# Mutations in a nanobody modelled against ribosomal protein bL21

The target was large ribosomal subunit protein bL21 from Blochmanniella pennsylvanica.

Target sequence: MYAVFQTGSKQYRVVEGQVIHIERIDLEVGNQVEFNQILLIDSNECLHIGSPFIKKGRIIAEIIAQSLNQKIKIIKFRRRKHFRKFQGHRQCFTTIKIVSIKHKH

Starting nanobody (VHH), numbered sequentially along the chain: DVQLVESGGGLVQAGGSLRLSCAASGFNISDRDMYWGRQAPGKGREWVSFIDVRLGAIAYASSVKGRFTISRDNAKNTLYLQMNNLKPEDTALYYCAKLLRYTPDGLIYSWGQGTQVTVSS

Computed backbone of the complex, before any changes:
Amino acid sequence: MYAVFQTGSKQYRVVEGQVIHIERIDLEVGNQVEFNQILLIDSNECLHIGSPFIKKGRIIAEIIAQSLNQKIKIIKFRRRKHFRKFQGHRQCFTTIKIVSIKHKH
Amino acid sequence: DVQLVESGGGLVQAGGSLRLSCAASGFNISDRDMYWGRQAPGKGREWVSFIDVRLGAIAYASSVKGRFTISRDNAKNTLYLQMNNLKPEDTALYYCAKLLRYTPDGLIYSWGQGTQVTVSS
Repeated sequence: MYAVFQTGSKQYRVVEGQVIHIERIDLEVGNQVEFNQILLIDSNECLHIGSPFIKKGRIIAEIIAQSLNQKIKIIKFRRRKHFRKFQGHRQCFTTIKIVSIKHKH
Repeated sequence: DVQLVESGGGLVQAGGSLRLSCAASGFNISDRDMYWGRQAPGKGREWVSFIDVRLGAIAYASSVKGRFTISRDNAKNTLYLQMNNLKPEDTALYYCAKLLRYTPDGLIYSWGQGTQVTVSS
């Protein structure tokens, strides 16, 4: 069984137990989060497609890591050729583990 | 300025239900993460529920999962907390909050004044 859900500007195809990186959610590691914008769920028995979202679908995930945004636009320093901001640091994101994919009832 | 006004609290018997409202002004609730928190007598604040509509994400503290439901009405710029199957341990001052900004040391919130919920046994 897999689902496709939307969070932020992206869609993710996931199965239970999968770990993915998504846009930052401002909650501490260890908390569970429900996602309710589910575009489809494909079970072994049937395919459920939302219009645009499945009304009784839920994905439960656990936040397992947070990447902090380093927005410290530290002042451009004069004689350096260029300003050094966010040099190569990873984008702000949240790492989640898919705990369950639920549909109906 | 940013203003959050909670209402809907009161006295209710255990097993009962209440719906809290948080009217926001000075910003659009659809643009921000919104939180419900509570503070029981003699205890620190604890978060209760979280919603981010842009991300389609909702979370609940384990103590209220399955009993409380967070929602909002963007047209009324109002956040809601539906509380069902209330227990005496749910007695607390309930307040809503919005995230103002990130800092390296943590998250900075704006809090409302709160509405009292008292659950009698």

All structures and effects on binding described here were computed, not measured.

## CDR2 and binder position 35

Step 1 introduced A59T into CDR2 of the starting design, the first incumbent. That design had no reliable pose, so the contacts of A59 were unknown. In simulations of the complex, the variant was predicted to bind less favorably than the incumbent. It could not be placed reliably either, which left the cost of the branched, polar threonine unexplained.

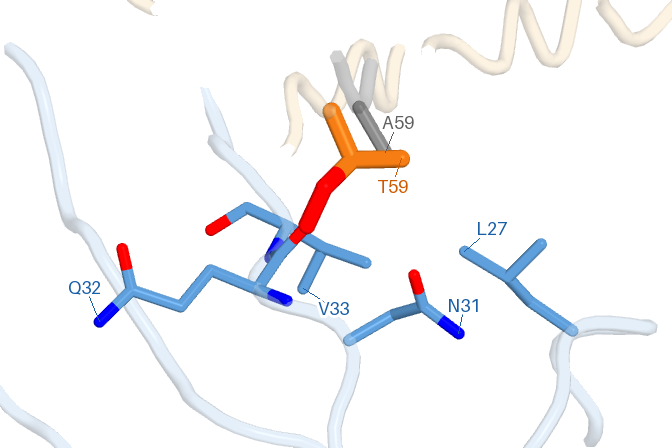
A59T near target L27, N31, Q32 and V33, with the old side chain in gray, the new one in orange and target residues in blue. Dashes in these pictures mark polar contacts in a single prediction; a bond that most other predictions lack is treated as absent in the text.

Step 2 combined Y35K in CDR1 with G56L in CDR2, again with no known contacts for the old residues. The predicted result was that binding deteriorated. The pose remained uncertain, and the effect of the added charge could not be separated from that of losing the flexible glycine.

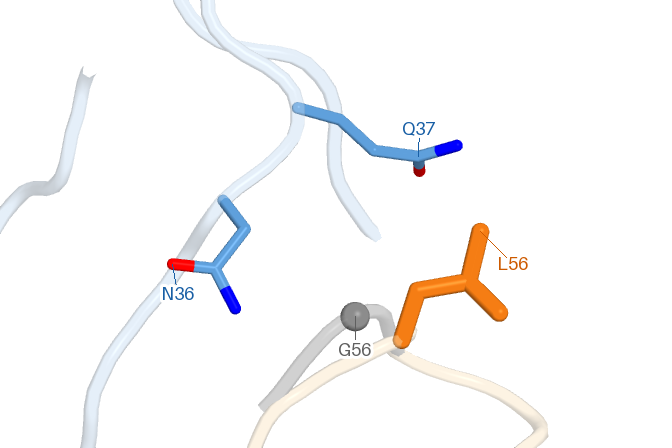
G56L near target N36 and Q37.

Step 3 enlarged two CDR2 residues of unknown contacts through F50Y and G56W. With these swapped in, the nanobody ended up a weaker predicted binder. No dependable pose emerged to show which mutation was responsible.

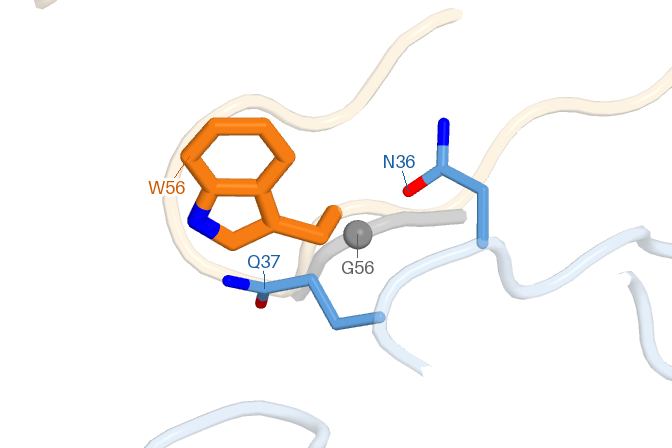
G56W near target N36 and Q37.

Step 4 made the CDR2 mutation V53S, replacing a hydrophobic residue, also without assigned contacts, with a small polar one. Following this change, the modelled complex was less stable. Its geometry was too uncertain to suggest a reason, and the starting design remained the incumbent.

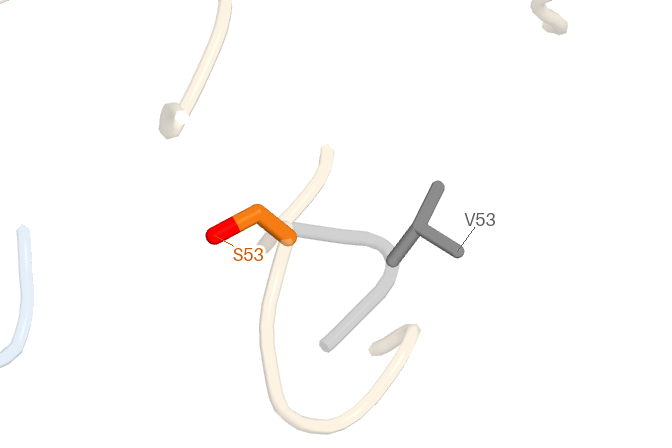
V53S, with the old binder laid onto the new pose and no target residue close enough to draw.

## CDR1 and its partner loops

Step 5 paired Y35H in CDR1 with L107W in CDR3; neither old residue had known contacts. In simulations, the variant was predicted to bind more favorably than the incumbent, and both mutations were carried forward. The nanobody now took a defined pose, with W107 resting against target D26 and L27 and H35 just grazing target D26. The broad indole may have supplied packing surface while the smaller histidine eased the fit, but this step did not separate their contributions.

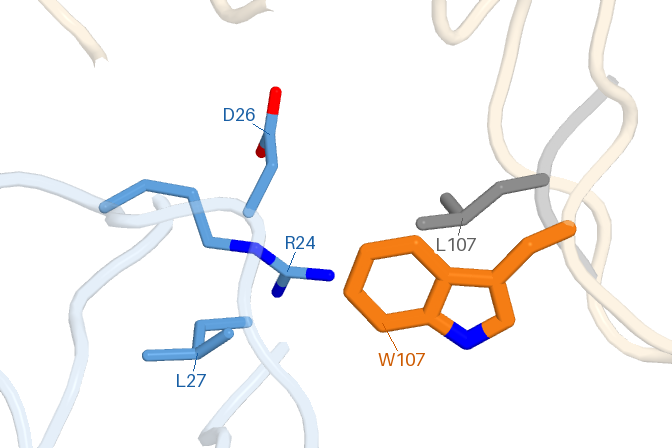
L107W near target R24, D26 and L27.

Step 6 introduced S30N in CDR1 and L55Y in CDR2. S30 had no lasting contact with the target, whereas L55 lay against target E23 and I25 and hydrogen-bonded through its backbone to target T7. Predicted binding improved, and the variant became the incumbent. N30 also had no regular partner. Y55 packed against target G8 and hydrogen-bonded to that residue's backbone, while its own backbone bonded to target Q37. The neighboring binder residue G56 changed its hydrogen bonding with target N36. These rearrangements may have helped, although neither mutation could be credited alone.

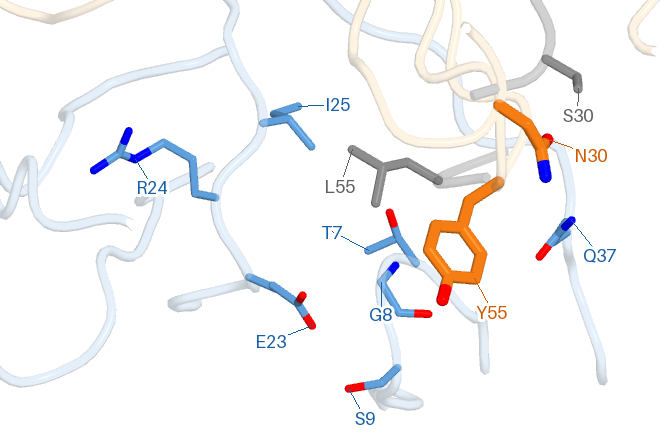
L55Y and S30N, with target T7, G8, S9, E23, R24, I25 and Q37.

Step 7 tested H35Y alone, replacing a histidine that by then hydrogen-bonded to the backbone of target D26. With tyrosine swapped back in, the nanobody ended up a far weaker predicted binder, and H35 was retained. The variant no longer had a reliable pose. This suggested that the compact imidazole suited the space beside the target backbone much better than the longer phenol.

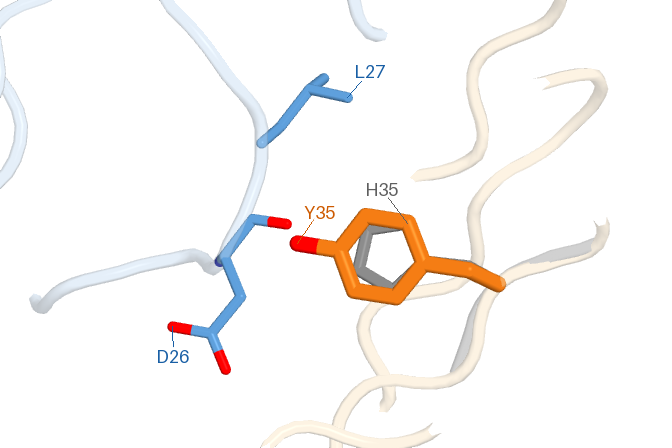
H35Y near target D26 and L27, with the variant laid onto the earlier design's pose.

## CDR2 around target I25

Step 8 made the mutation D52S, at an aspartate that only brushed target T7 and I25. Following D52S, the modelled complex was more stable, and the serine was kept. S52 made no persistent target contact, but the pose shifted. Binder R54 gained a salt bridge with target D26, and Y55 gained packing against target I25 and a hydrogen bond from its backbone to target T7. The hydrogen bonds of Y55 to target G8 and of G56 to target N36 were lost. Removing a negative charge near an acidic stretch of the target plausibly let the loop settle better.

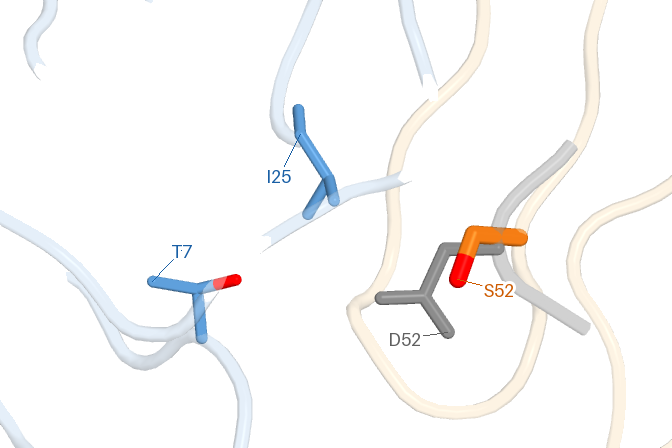
D52S near target T7 and I25.

Step 9 applied Y55L to a tyrosine that touched target G8, E23 and I25 and bonded through its backbone to target T7. In simulations, the variant was predicted to bind more favorably than the incumbent and replaced it. L55 kept these contacts except the one with target G8. Binder F50 gained packing against target I25, while R54 moved its salt bridge from target D26 to E23 and hydrogen-bonded to the backbone of target R24. With S52 present, the smaller leucine apparently allowed its neighbors a better fit. The gain in step 6 may therefore have depended on the earlier pose or on S30N.

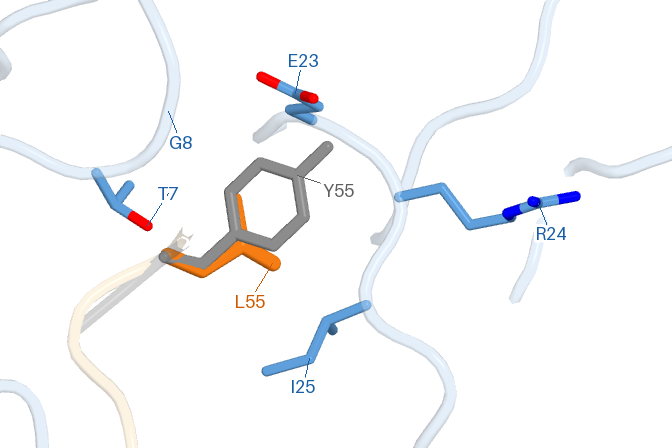
Y55L near target T7, G8, E23, R24 and I25.

Step 10 introduced F50H, where the phenylalanine lay across target I25, D26 and L27. The predicted result was a large deterioration in binding, so F50 stayed. H50 still touched target I25 and L27, and binder H35 gained packing against target D26. However, binder R54 lost its hydrogen bond to the target R24 backbone, and Y109 lost its bond to target E28. A smaller, more polar ring probably covered the two aliphatic target side chains less well.

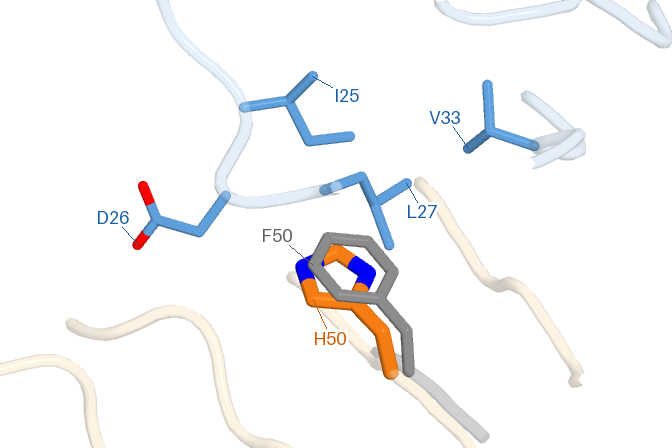
F50H near target I25, D26, L27 and V33.

## CDR3 and CDR1 around target D26

Step 11 made the CDR3 mutation Y102E. The tyrosine had packed against target R24 and L68 and hydrogen-bonded to target D26. Following the mutation, the modelled complex was less stable, and the incumbent stood. E102 found no lasting partner, and the pose shifted. Binder D33 lost its contacts with target D26, while new ones formed elsewhere, including a hydrogen bond from binder K65 to target Q32. Glutamate probably lacked the ring's packing surface and may have been repelled by target D26, despite the nearby positive charge of target R24.

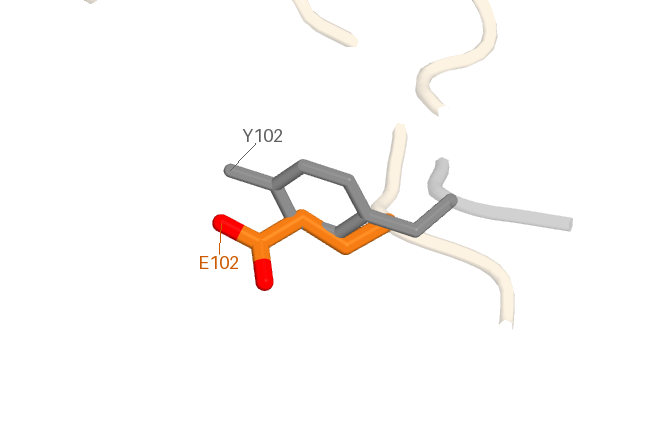
Y102E, with the old binder laid onto the new pose and no target residue close enough to draw.

Step 12 combined H35N and Y102M, replacing the histidine bonded to the target D26 backbone and the tyrosine that engaged target R24, D26 and L68. With both swapped in, the nanobody ended up a weaker predicted binder, and neither was kept. In a shifted pose, N35 had no sustained contact and M102 touched only target R24. Asparagine may have been too short to stand in for histidine, and methionine had no hydroxyl to offer target D26, but the loss could not be apportioned.

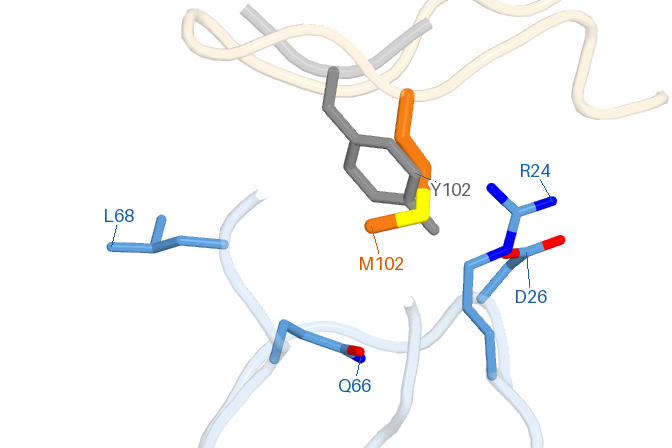
Y102M near target R24, D26, Q66 and L68.

Step 13 introduced W107G, removing a side chain that spread over target D26, L27, E28 and Q66. In simulations, the variant was predicted to bind about as favorably as the incumbent, which kept its place. The G107 backbone hydrogen-bonded to target D26. Elsewhere, binder V53, K65 and Y102 gained hydrogen bonds to target Q37, Q32 and the D26 backbone, respectively, while binder D33 parted from target D26. The new polar contacts may have offset the lost packing, implying that bulk was not essential here.

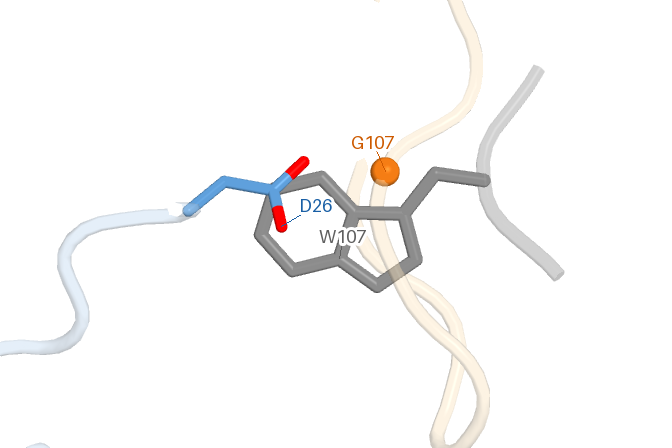
W107G near target D26, with the old binder laid onto the new pose.

Step 14 replaced the same broadly packed tryptophan through W107L. Predicted binding deteriorated, and W107 was retained. L107 reached only target D26, and binder Y109 lost its hydrogen bond to target E28. Size alone did not explain the order of the variants at this position: leucine seemed to offer neither the coverage of tryptophan nor the freedom to rearrange that glycine allowed.

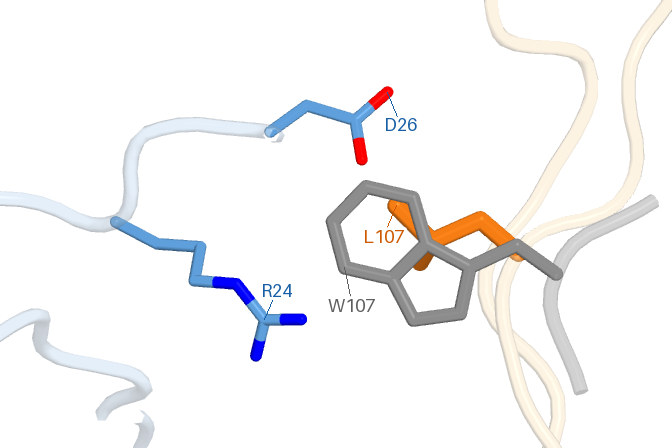
W107L near target R24 and D26, with the old binder laid onto the new pose.

Step 15 repeated H35Y, now with S52 and L55 present and the histidine still bonded to the target D26 backbone. With tyrosine swapped in, the nanobody again ended up a far weaker predicted binder, and the incumbent was unchanged. Y35 preserved the backbone bond, and W107 gained contacts with target R24 and D26. However, binder D33 lost its hydrogen bond and packing with target D26, and F50 also lost contact with that residue. Making the bond was apparently not enough, as the larger ring probably disturbed its neighbors.

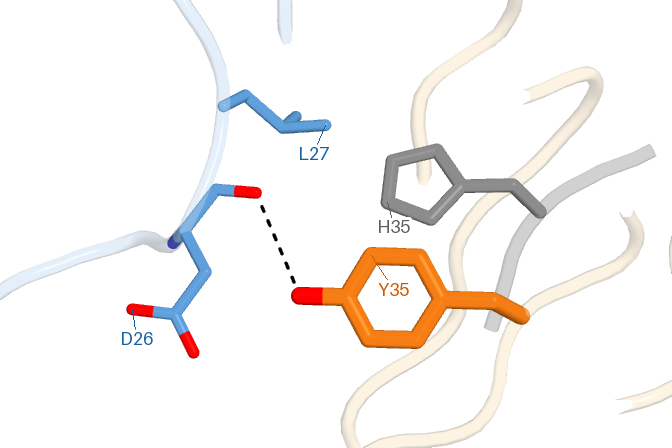
H35Y near target D26 and L27.

## The CDR2 tip and surrounding contacts

Step 16 combined L55Y and G56N. L55 had rested against target E23 and I25 with its backbone bonded to target T7, and G56 had shared a backbone-to-backbone hydrogen bond with target N36. Following these mutations, the modelled complex was less stable, and both were dropped. Y55 added packing against target G8, and N56 touched and hydrogen-bonded to target Q37. Meanwhile, binder F50 lost contact with target I25, and R54 lost its bonds to target E23 and R24. These losses mirrored the gains of step 9, suggesting that the tyrosine contributed; the effect of G56N was not isolated.

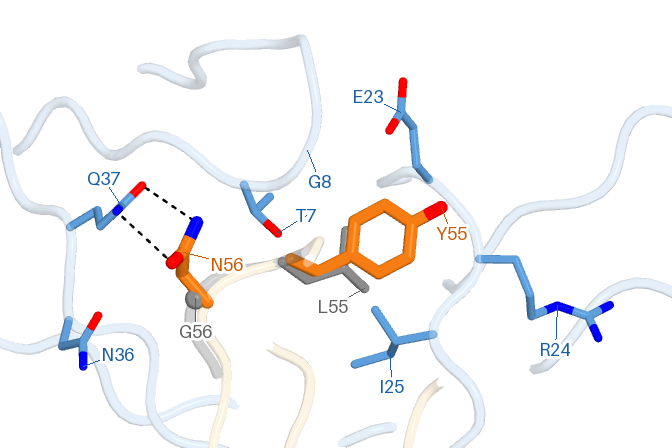
L55Y and G56N near target T7, G8, E23, R24, I25, N36 and Q37.

Step 17 made two charge-preserving mutations, D33E in CDR1 and R54K in CDR2. D33 had packed against target D26 and bonded to its backbone despite their like charges. R54 had formed a salt bridge with target E23 and a hydrogen bond to the target R24 backbone. Predicted binding deteriorated sharply, and the incumbent stood. E33 kept the aspartate's contacts, but K54 only skimmed target G8, E23 and Q37. Binder H35 lost its hydrogen bond to target D26, and F50 lost its packing there. Lysine may have been unable to bridge sites as arginine's guanidinium group did, or the longer glutamate may have displaced its neighbors.

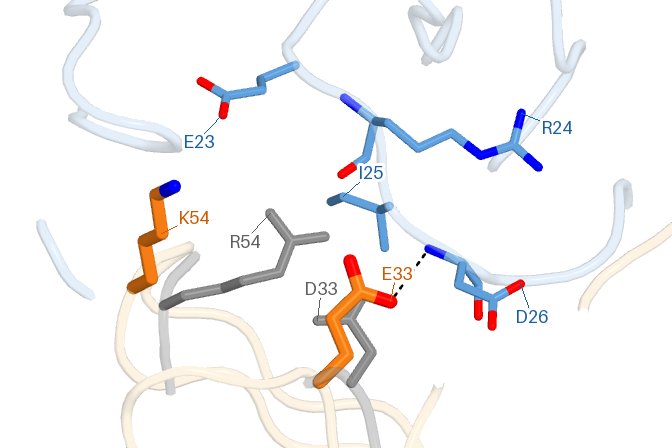
D33E and R54K near target E23, R24, I25 and D26.

Step 18 paired R54Y with Y102Q, replacing the arginine bonded to target E23 and R24 and the tyrosine that met target R24, D26 and L68. In simulations, the variant was predicted to bind less favorably than the incumbent and was not kept. Y54 packed against target G8 and I25, while Q102 hydrogen-bonded to target R24 and touched target L68. Binder L55 lost its contacts with target T7, E23 and I25. The new interactions probably did not make up for those surrendered, although neither mutation was tested alone.

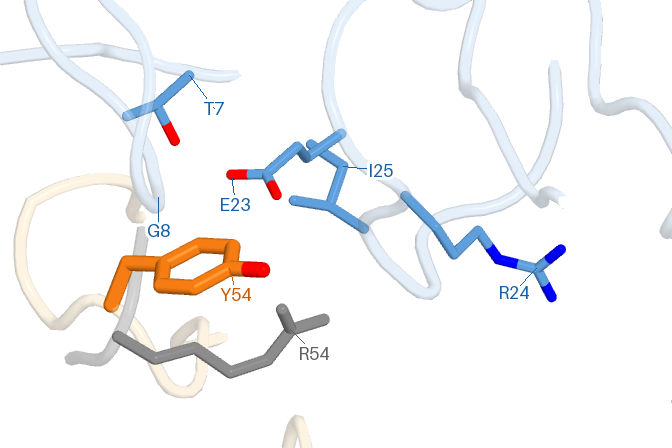
R54Y near target T7, G8, E23, R24 and I25.

## The interface as a whole

The best design was the incumbent established in step 9. It differed from the start by S30N, Y35H, D52S and L107W, had a confidently modelled interface, and was predicted to bind far more favorably.

Final sequence: DVQLVESGGGLVQAGGSLRLSCAASGFNINDRDMHWGRQAPGKGREWVSFISVRLGAIAYASSVKGRFTISRDNAKNTLYLQMNNLKPEDTALYYCAKLLRYTPDGWIYSWGQGTQVTVSS

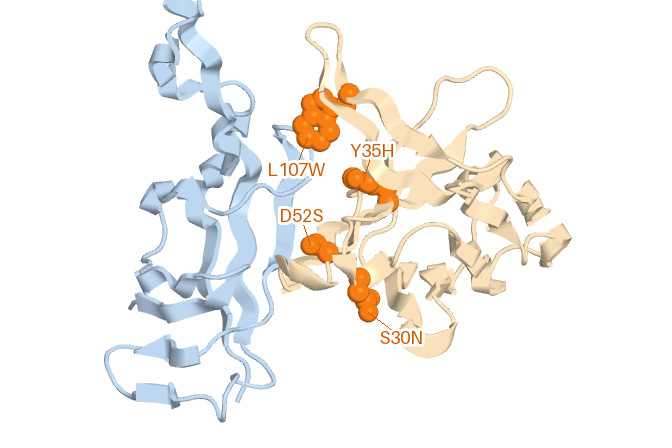
The whole final complex, with the target in pale blue, the binder in pale orange and the side chains that differ from the start as orange spheres.

The predictions favored a binder that surrounded the target loop from E23 to E28. At target D26, binder D33 and H35 hydrogen-bonded to the backbone, while L99 packed alongside. The clearest preferences were for a compact histidine at binder position 35 and a hydrophobic phenylalanine at 50, over target I25 and L27. Tyrosine at 102 combined packing with a hydrogen bond, and Y109 bonded to target E28. Tryptophan was preferred to leucine at 107, although glycine did about as well as tryptophan.

In CDR2, the predictions favored a small neutral serine at 52 and, alongside it, leucine at 55. Arginine at 54, paired with target E23, and glycine at 56 also appeared worth keeping, though both were changed only in double mutants. Binder G56 and I58 made backbone-to-backbone hydrogen bonds with target N36 and E34, while A57 and A59 lay against target F35 and V33. Framework W47 covered target L27 and N31.

The changes predicted to be most costly were tyrosine at 35, histidine at 50 and the D33E and R54K pair. The predictions also favored avoiding aspartate at 52 and glutamate at 102, plausibly because both placed negative charge near an already acidic target loop.